# Side-chain substitutions in a minibinder against a GNAT acetyltransferase

A phenylalanine, the only aromatic residue of the site, sat in a loop of the target, a GNAT family acetyltransferase from Paraliobacillus. The starting design against it was a 63-residue minibinder of strands and helices. However plausible they look, the structures and binding effects below were all computed, not measured.

Target sequence: MHDIFSISKATVDEAEYLVAVQVKAFQIDVAICGEGPPGYDSVDRQVEIIKSHLYYKITDENTIIGGFYLSRLDSGKYELIRLFVDPAYQRMGIGTMVLNYIEETFNDLEILELQASDFRKDNHAFYEKRGFSKVGEVQYAKDSFSYKYQKCSIQQI

Starting binder: MRYRVVREGDEWVAEDRDGFPAQSVPASLSLERLERVAEALRAAGEDELAEAFEELLRRLRSQ

Folding the sequences together gives this model.
């Protein structure tokens, strides 16, 4: 079987389902930090983000099992702001599928940025294996920070 | 594959058998908060990580 998951644009009607997946996906973050990432549990905020960002859903047939969204920061520079996957679908290669989709979809992409929470150590290894380099840190709480990662497109000459 | 939790500076770090880190938490977390982390890991289907933090809790409560 080649591909059982699909990626397509999210619509505002789907915000409730995207929130439901984010609540599941970020429960560990809430336990560690006392809160999840901004807007993860707000349908109204997700509606706003769907309208203002490059927002994609990940589906298993007709079931939303994850999502991700980006913003264009500059000519050729994108930020992957959030990537979330239902915990039941972890370790099925979805992260790699999303990164490939982004690189194939945005043919002007030169730099992809993202942040990874310091406590999700396996995410650091995941991104580093895929050509991202740590370029900074962003502190967002007393005991919590994220590493900032960048990947430059290898398709440039 | 099973994890073990070790102290690394200001963190508790769950490492796999090869020593690669998977998950950390601040060492300053109370035992109640550590228990909630283990519960959240179980709820997320991370049973091996949850087991590692439950073992840490047993050690800390017996000290």

Target residues are labelled as such, and all others belong to the binder.

## Step 1: Arg36 to Ile

For the Arg36 to Ile variant, predicted affinity was similar to that of the starting design. On the first helix, arginine had only grazed the target's Ala31, whereas isoleucine packed against it. The added nonpolar contact brought no evident benefit, and Arg36 stayed.

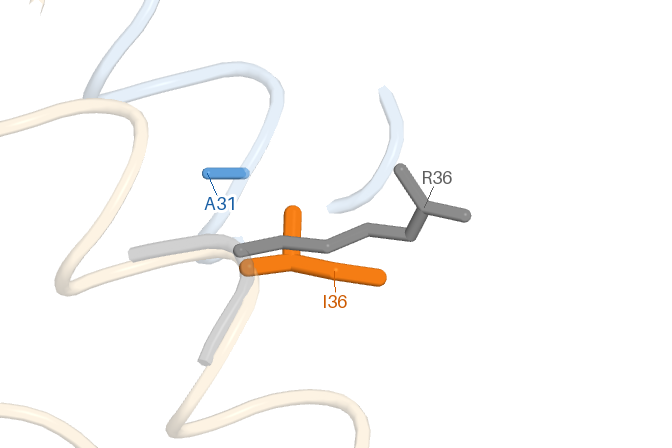
Arg36 to Ile beside the target's Ala31, with the old side chain gray, the new one orange and the target blue. Each close-up shows one of several predicted models, with close polar atoms joined by dashes; the text follows the consensus of the predictions, so the two can differ.

## Step 2: Glu11 to Met and Val37 to Phe

Following Glu11 to Met and Val37 to Phe, computed affinity fell far below that of the start. Glu11, on the second strand, had formed a salt bridge with the target's Lys121, though near the like-charged target Asp118. Val37, on the first helix, had rested on the target's Ala31 and Ile32.

The variant could not be placed reliably on the target. The ring may have been too bulky, or the charge pair missed, but the two effects could not be separated.

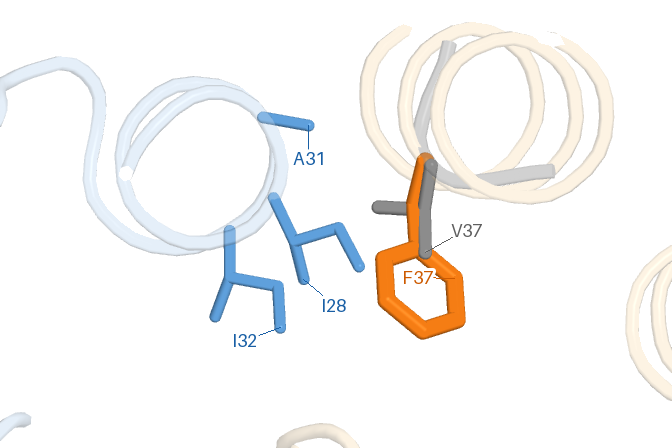
Val37 to Phe with the target's Ile28, Ala31 and Ile32.

## Step 3: Arg33 to Glu and Ala43 to Thr

With Arg33 to Glu and Ala43 to Thr, both on the first helix, affinity was estimated to be lower than at the start. Arg33 had hydrogen-bonded to the backbone of the target's Ala31 and Ile32. Glutamate, whose charged side chain cannot donate such bonds, found no lasting contact. Thr43 packed on the target's Gln27, which alanine had only brushed. Losing arginine was the likelier cause, though this pair did not isolate it.

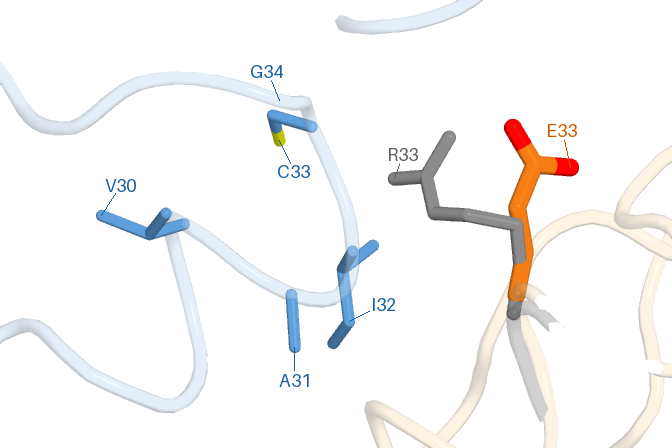
Arg33 to Glu with the target's Val30 through Gly34.

## Step 4: Ala44 to Val

The Ala44 to Val variant was predicted to perform better than the start. Late in the first helix, alanine had touched the target's Ile28 and Pro87. Valine kept both and also reached the target's Gln27, so its extra methyl groups probably filled spare room on a largely nonpolar patch. This became the best design so far.

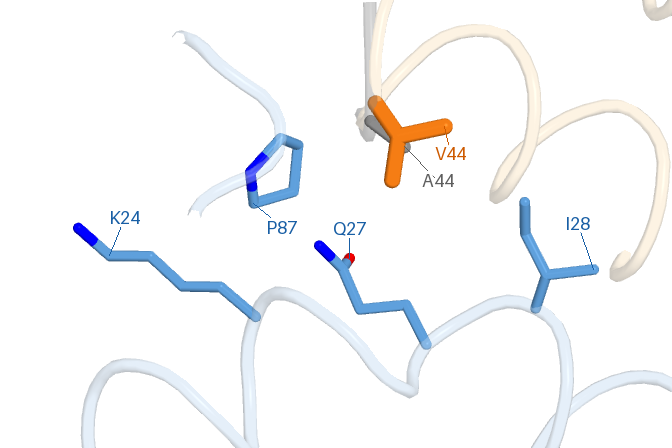
Ala44 to Val among the target's Lys24, Gln27, Ile28 and Pro87.

## Step 5: Arg33 to Tyr

Here's what Arg33 to Tyr did to this binder: it sharply lowered predicted affinity. The hydrogen bonds to the target's backbone at Ala31 and Ile32 vanished, tyrosine made no stable contact, and Ala40 lost its packing on the target's Gln27. Together with step 3, this suggested that the position needed arginine's long, flexible, positively charged donor.

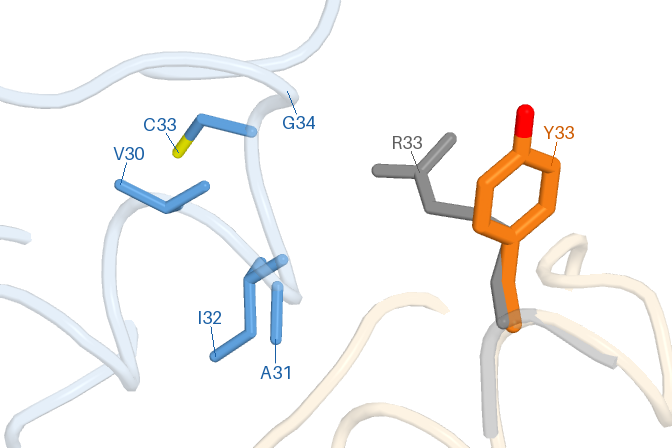
Arg33 to Tyr with the target's Val30 through Gly34.

## Step 6: Gln23 to Ile

The substitution Gln23 to Ile outperformed the best design so far in the predictions. On the third strand, glutamine had hydrogen-bonded to the backbone of the target's Phe119. Isoleucine merely skimmed the target's Phe119 and Lys121, and Ala40 came off the target's Gln27, so the contacts did not explain the gain. Isoleucine favors strand conformations and may have steadied this one. It was carried forward with Val44.

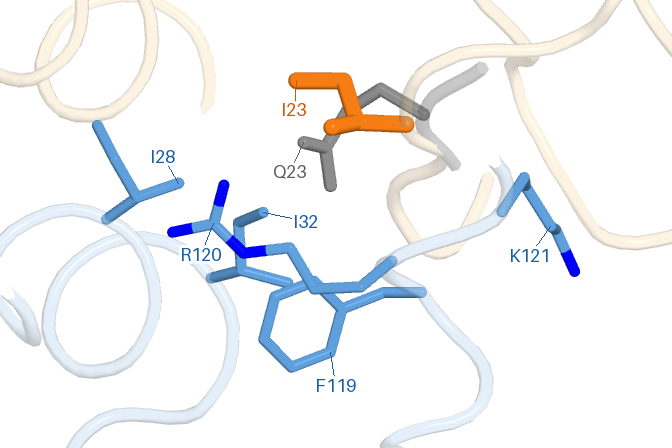
Gln23 to Ile with the target's Ile28, Ile32, Phe119, Arg120 and Lys121.

## Step 7: Ser24 to Trp and Val37 to Leu

For Ser24 to Trp with Val37 to Leu, modelled affinity was far lower than for the best design so far. Ser24, on the third strand, had paired backbone to backbone with the target's Phe119 and leaned on the target's Lys121, while Val37 had met the target's Ala31 and Ile32. No trustworthy bound arrangement emerged for the variant. Both side chains grew, so crowding at either was plausible.

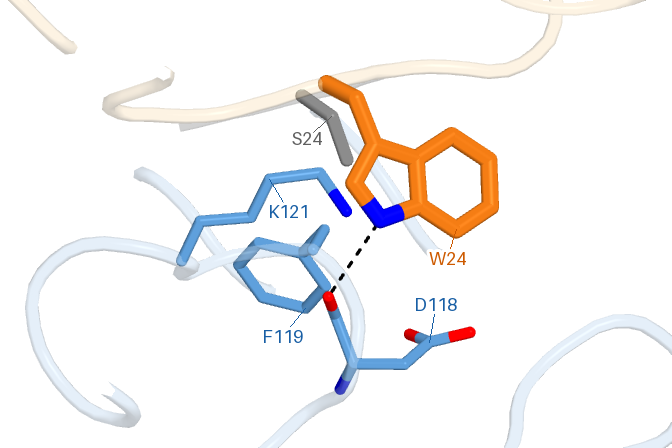
Ser24 to Trp with the target's Asp118, Phe119 and Lys121.

## Step 8: Ser24 to Ala

After Ser24 to Ala, predicted affinity decreased relative to the best design so far. Alanine kept both the backbone bond to the target's Phe119 and the packing on its Lys121, leaving the drop unexplained. Perhaps serine's hydroxyl suited these polar surroundings better.

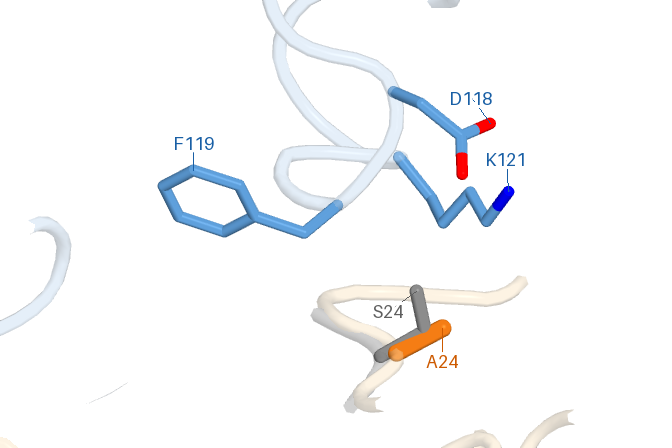
Ser24 to Ala with the target's Asp118, Phe119 and Lys121.

## Step 9: Glu55 to Asp

The Glu55 to Asp variant's affinity was estimated to be close to that of the best design so far. This second-helix position kept its charge, and neither side chain engaged the target consistently. Glu55 stayed.

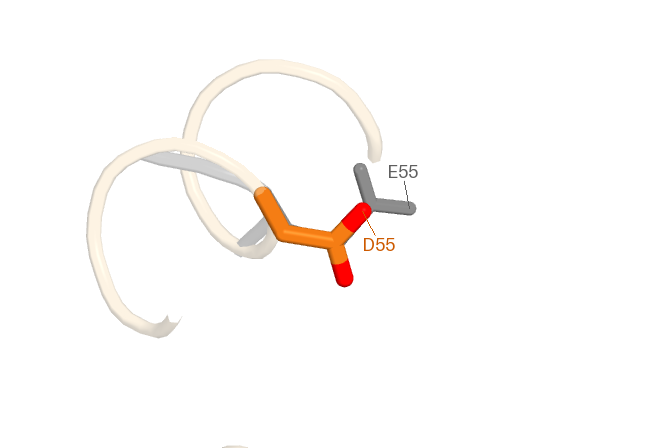
Glu55 to Asp, with no target residue near enough to draw.

## Step 10: Val5 to Ala and Leu41 to Val

The variant with Val5 to Ala and Leu41 to Val was predicted to perform better than the best design so far. Position 5, on the first strand, had no persistent target contact either way. On the first helix, Val41 packed on the target's Ile28 as leucine had, and Ala40 regained the target's Gln27. A shorter side chain may have let the helix settle closer, but neither substitution was tested alone. Both were carried forward.

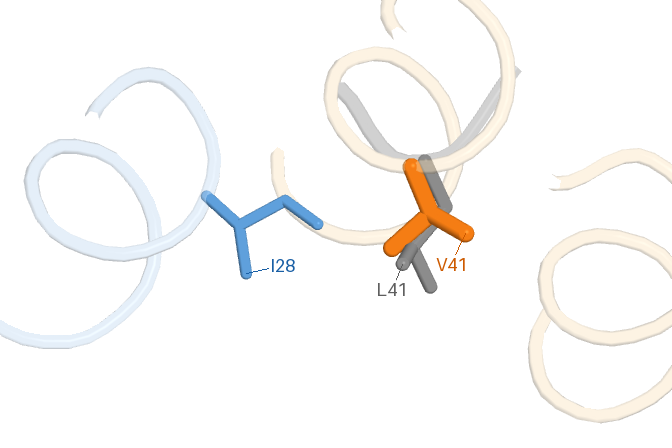
Leu41 to Val beside the target's Ile28.

## Step 11: Arg36 to Ile

Arg36 to Ile, repeated on the updated binder, left predicted affinity about unchanged. Isoleucine again packed on the target's Ala31, while Ala40 lost contact with the target's Gln27. As in step 1, it was not kept.

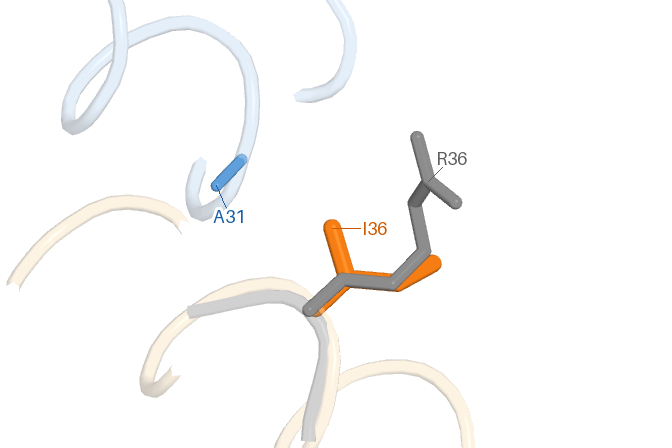
Arg36 to Ile beside the target's Ala31.

## Step 12: Ser24 to Ala

Ser24 to Ala, also repeated, underperformed the best design so far in the predictions. Its contacts with the target's Phe119 and Lys121 again survived, so the preference for serine held in both backgrounds without a visible cause.

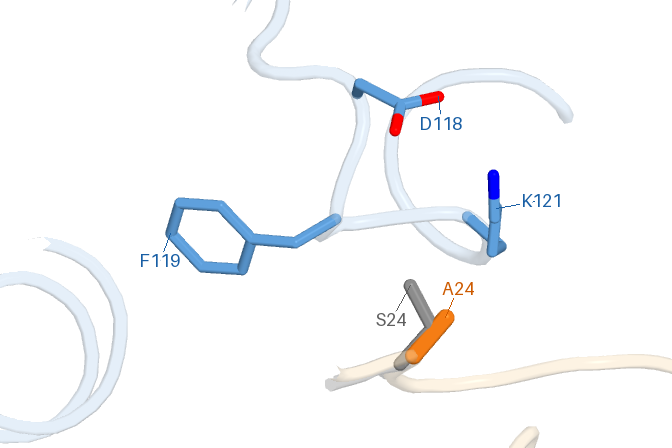
Ser24 to Ala near the target's Asp118, Phe119 and Lys121.

## Step 13: Arg36 to Glu and Val44 to Asp

For Arg36 to Glu with Val44 to Asp, computed affinity was lower than for the best design so far. Position 36 still only grazed the target's Ala31. Asp44 stayed against the target's Ile28 and Pro87 and traded packing on the target's Gln27 for a hydrogen bond, while Arg2 no longer sat near the like-charged target Arg91. The cost of pressing a carboxylate onto nonpolar residues may have outweighed those benefits, though Glu36 could have contributed.

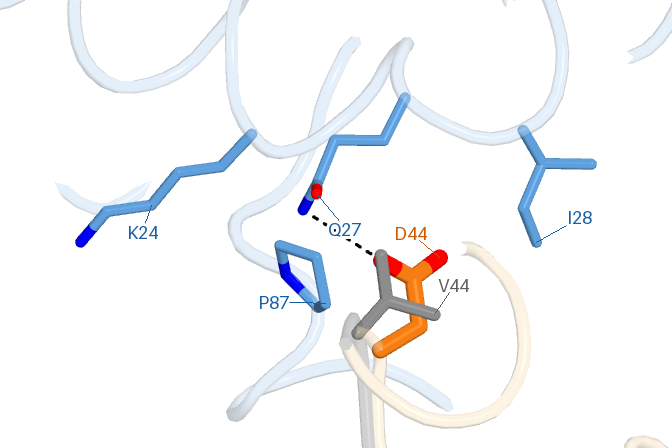
Val44 to Asp among the target's Lys24, Gln27, Ile28 and Pro87.

## Step 14: Ala22 to Met and Ser24 to Thr

Following Ala22 to Met and Ser24 to Thr, predicted affinity decreased from the best design so far. Both third-strand positions kept their backbone hydrogen bonds, and methionine added packing on the target's Asp122, but Glu11 lost its salt bridge to the target's Lys121. Either larger side chain might have disturbed that pair.

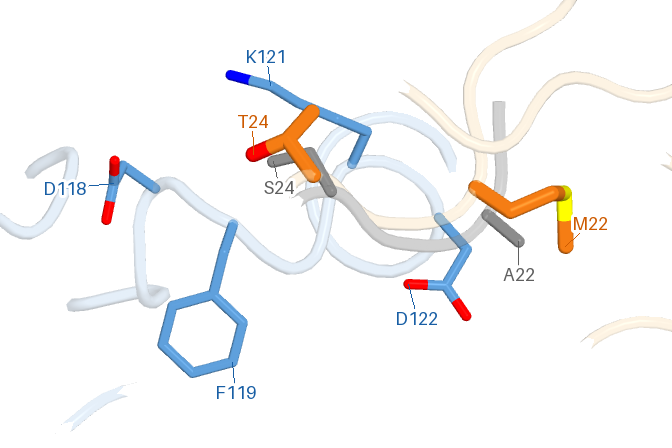
Ala22 to Met and Ser24 to Thr with the target's Asp118, Phe119, Lys121 and Asp122.

## Step 15: Leu31 to Pro

The Leu31 to Pro variant's affinity was estimated to be near that of the best design so far. Neither residue held a contact with the target. Proline often breaks helices, but was probably tolerated because it sat early in the first helix. Leu31 stayed.

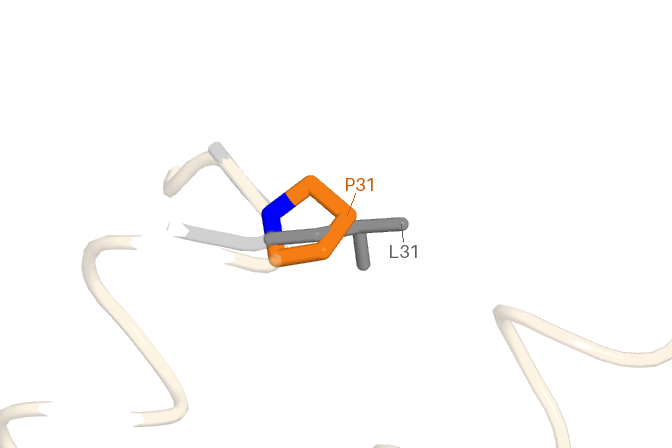
Leu31 to Pro, with no target residue close enough to show.

## Step 16: Ala22 to Gly

The Ala22 to Gly variant was predicted to perform worse than the best design so far. Backbone bonds to the target's Lys121 and Asp122 remained, while Ala40 left the target's Gln27 and Arg2 moved away from the target's Arg91. Glycine's flexibility may have made the strand costlier to hold in place.

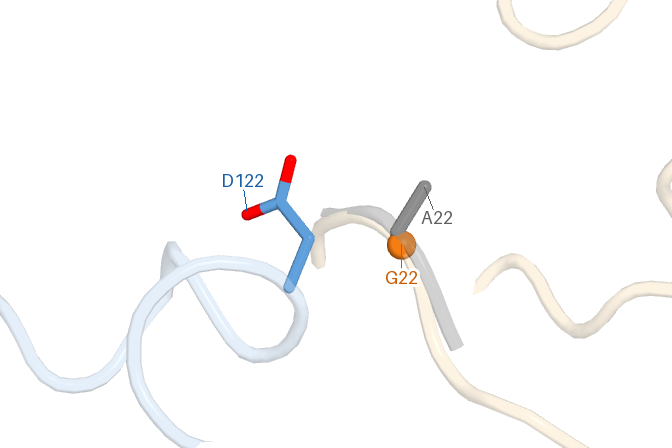
Ala22 to Gly beside the target's Asp122.

## The final design and what this target wants

The best design overall came from step 10 and carried Val5 to Ala, Gln23 to Ile, Leu41 to Val and Ala44 to Val. It was predicted to bind far better than the start, with a confidently modelled interface.

Final binder: MRYRAVREGDEWVAEDRDGFPAISVPASLSLERLERVAEAVRAVGEDELAEAFEELLRRLRSQ

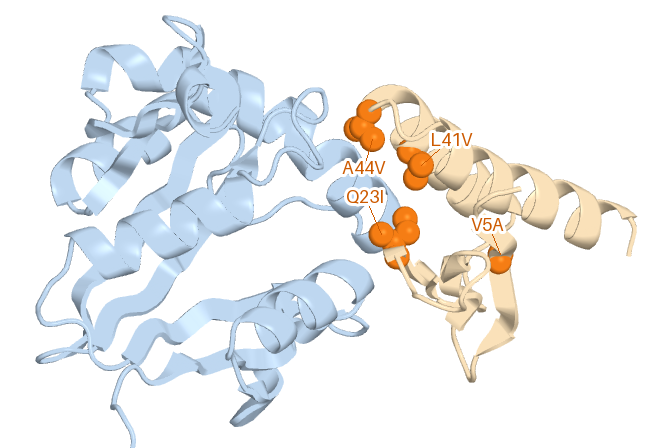
The final complex, with the target pale blue, the binder pale orange and the side chains that differ from the start as orange spheres.

Along the target's Phe119, Lys121 and Asp122, the predictions favored a backbone-paired strand, with small Ala22 and Ser24 flanking a strand-forming Ile23. Against the target's Gln27, Ile28, Ala31, Ile32 and Pro87, they favored compact nonpolar side chains (Val37, Ala40, Val41 and Val44), with Arg33 donating to the target's backbone. Salt bridges from Glu11 to the target's Lys121 and from Glu46 to the target's Arg91, plus packing by Pro21 and Val25, completed the interface, though none was tested alone.

The predictions argued against glycine at 22, alanine at 24 and tyrosine at 33. On the weaker evidence of paired substitutions, they also disfavored larger side chains at 24 and 37 and negative charge at 33 and 44.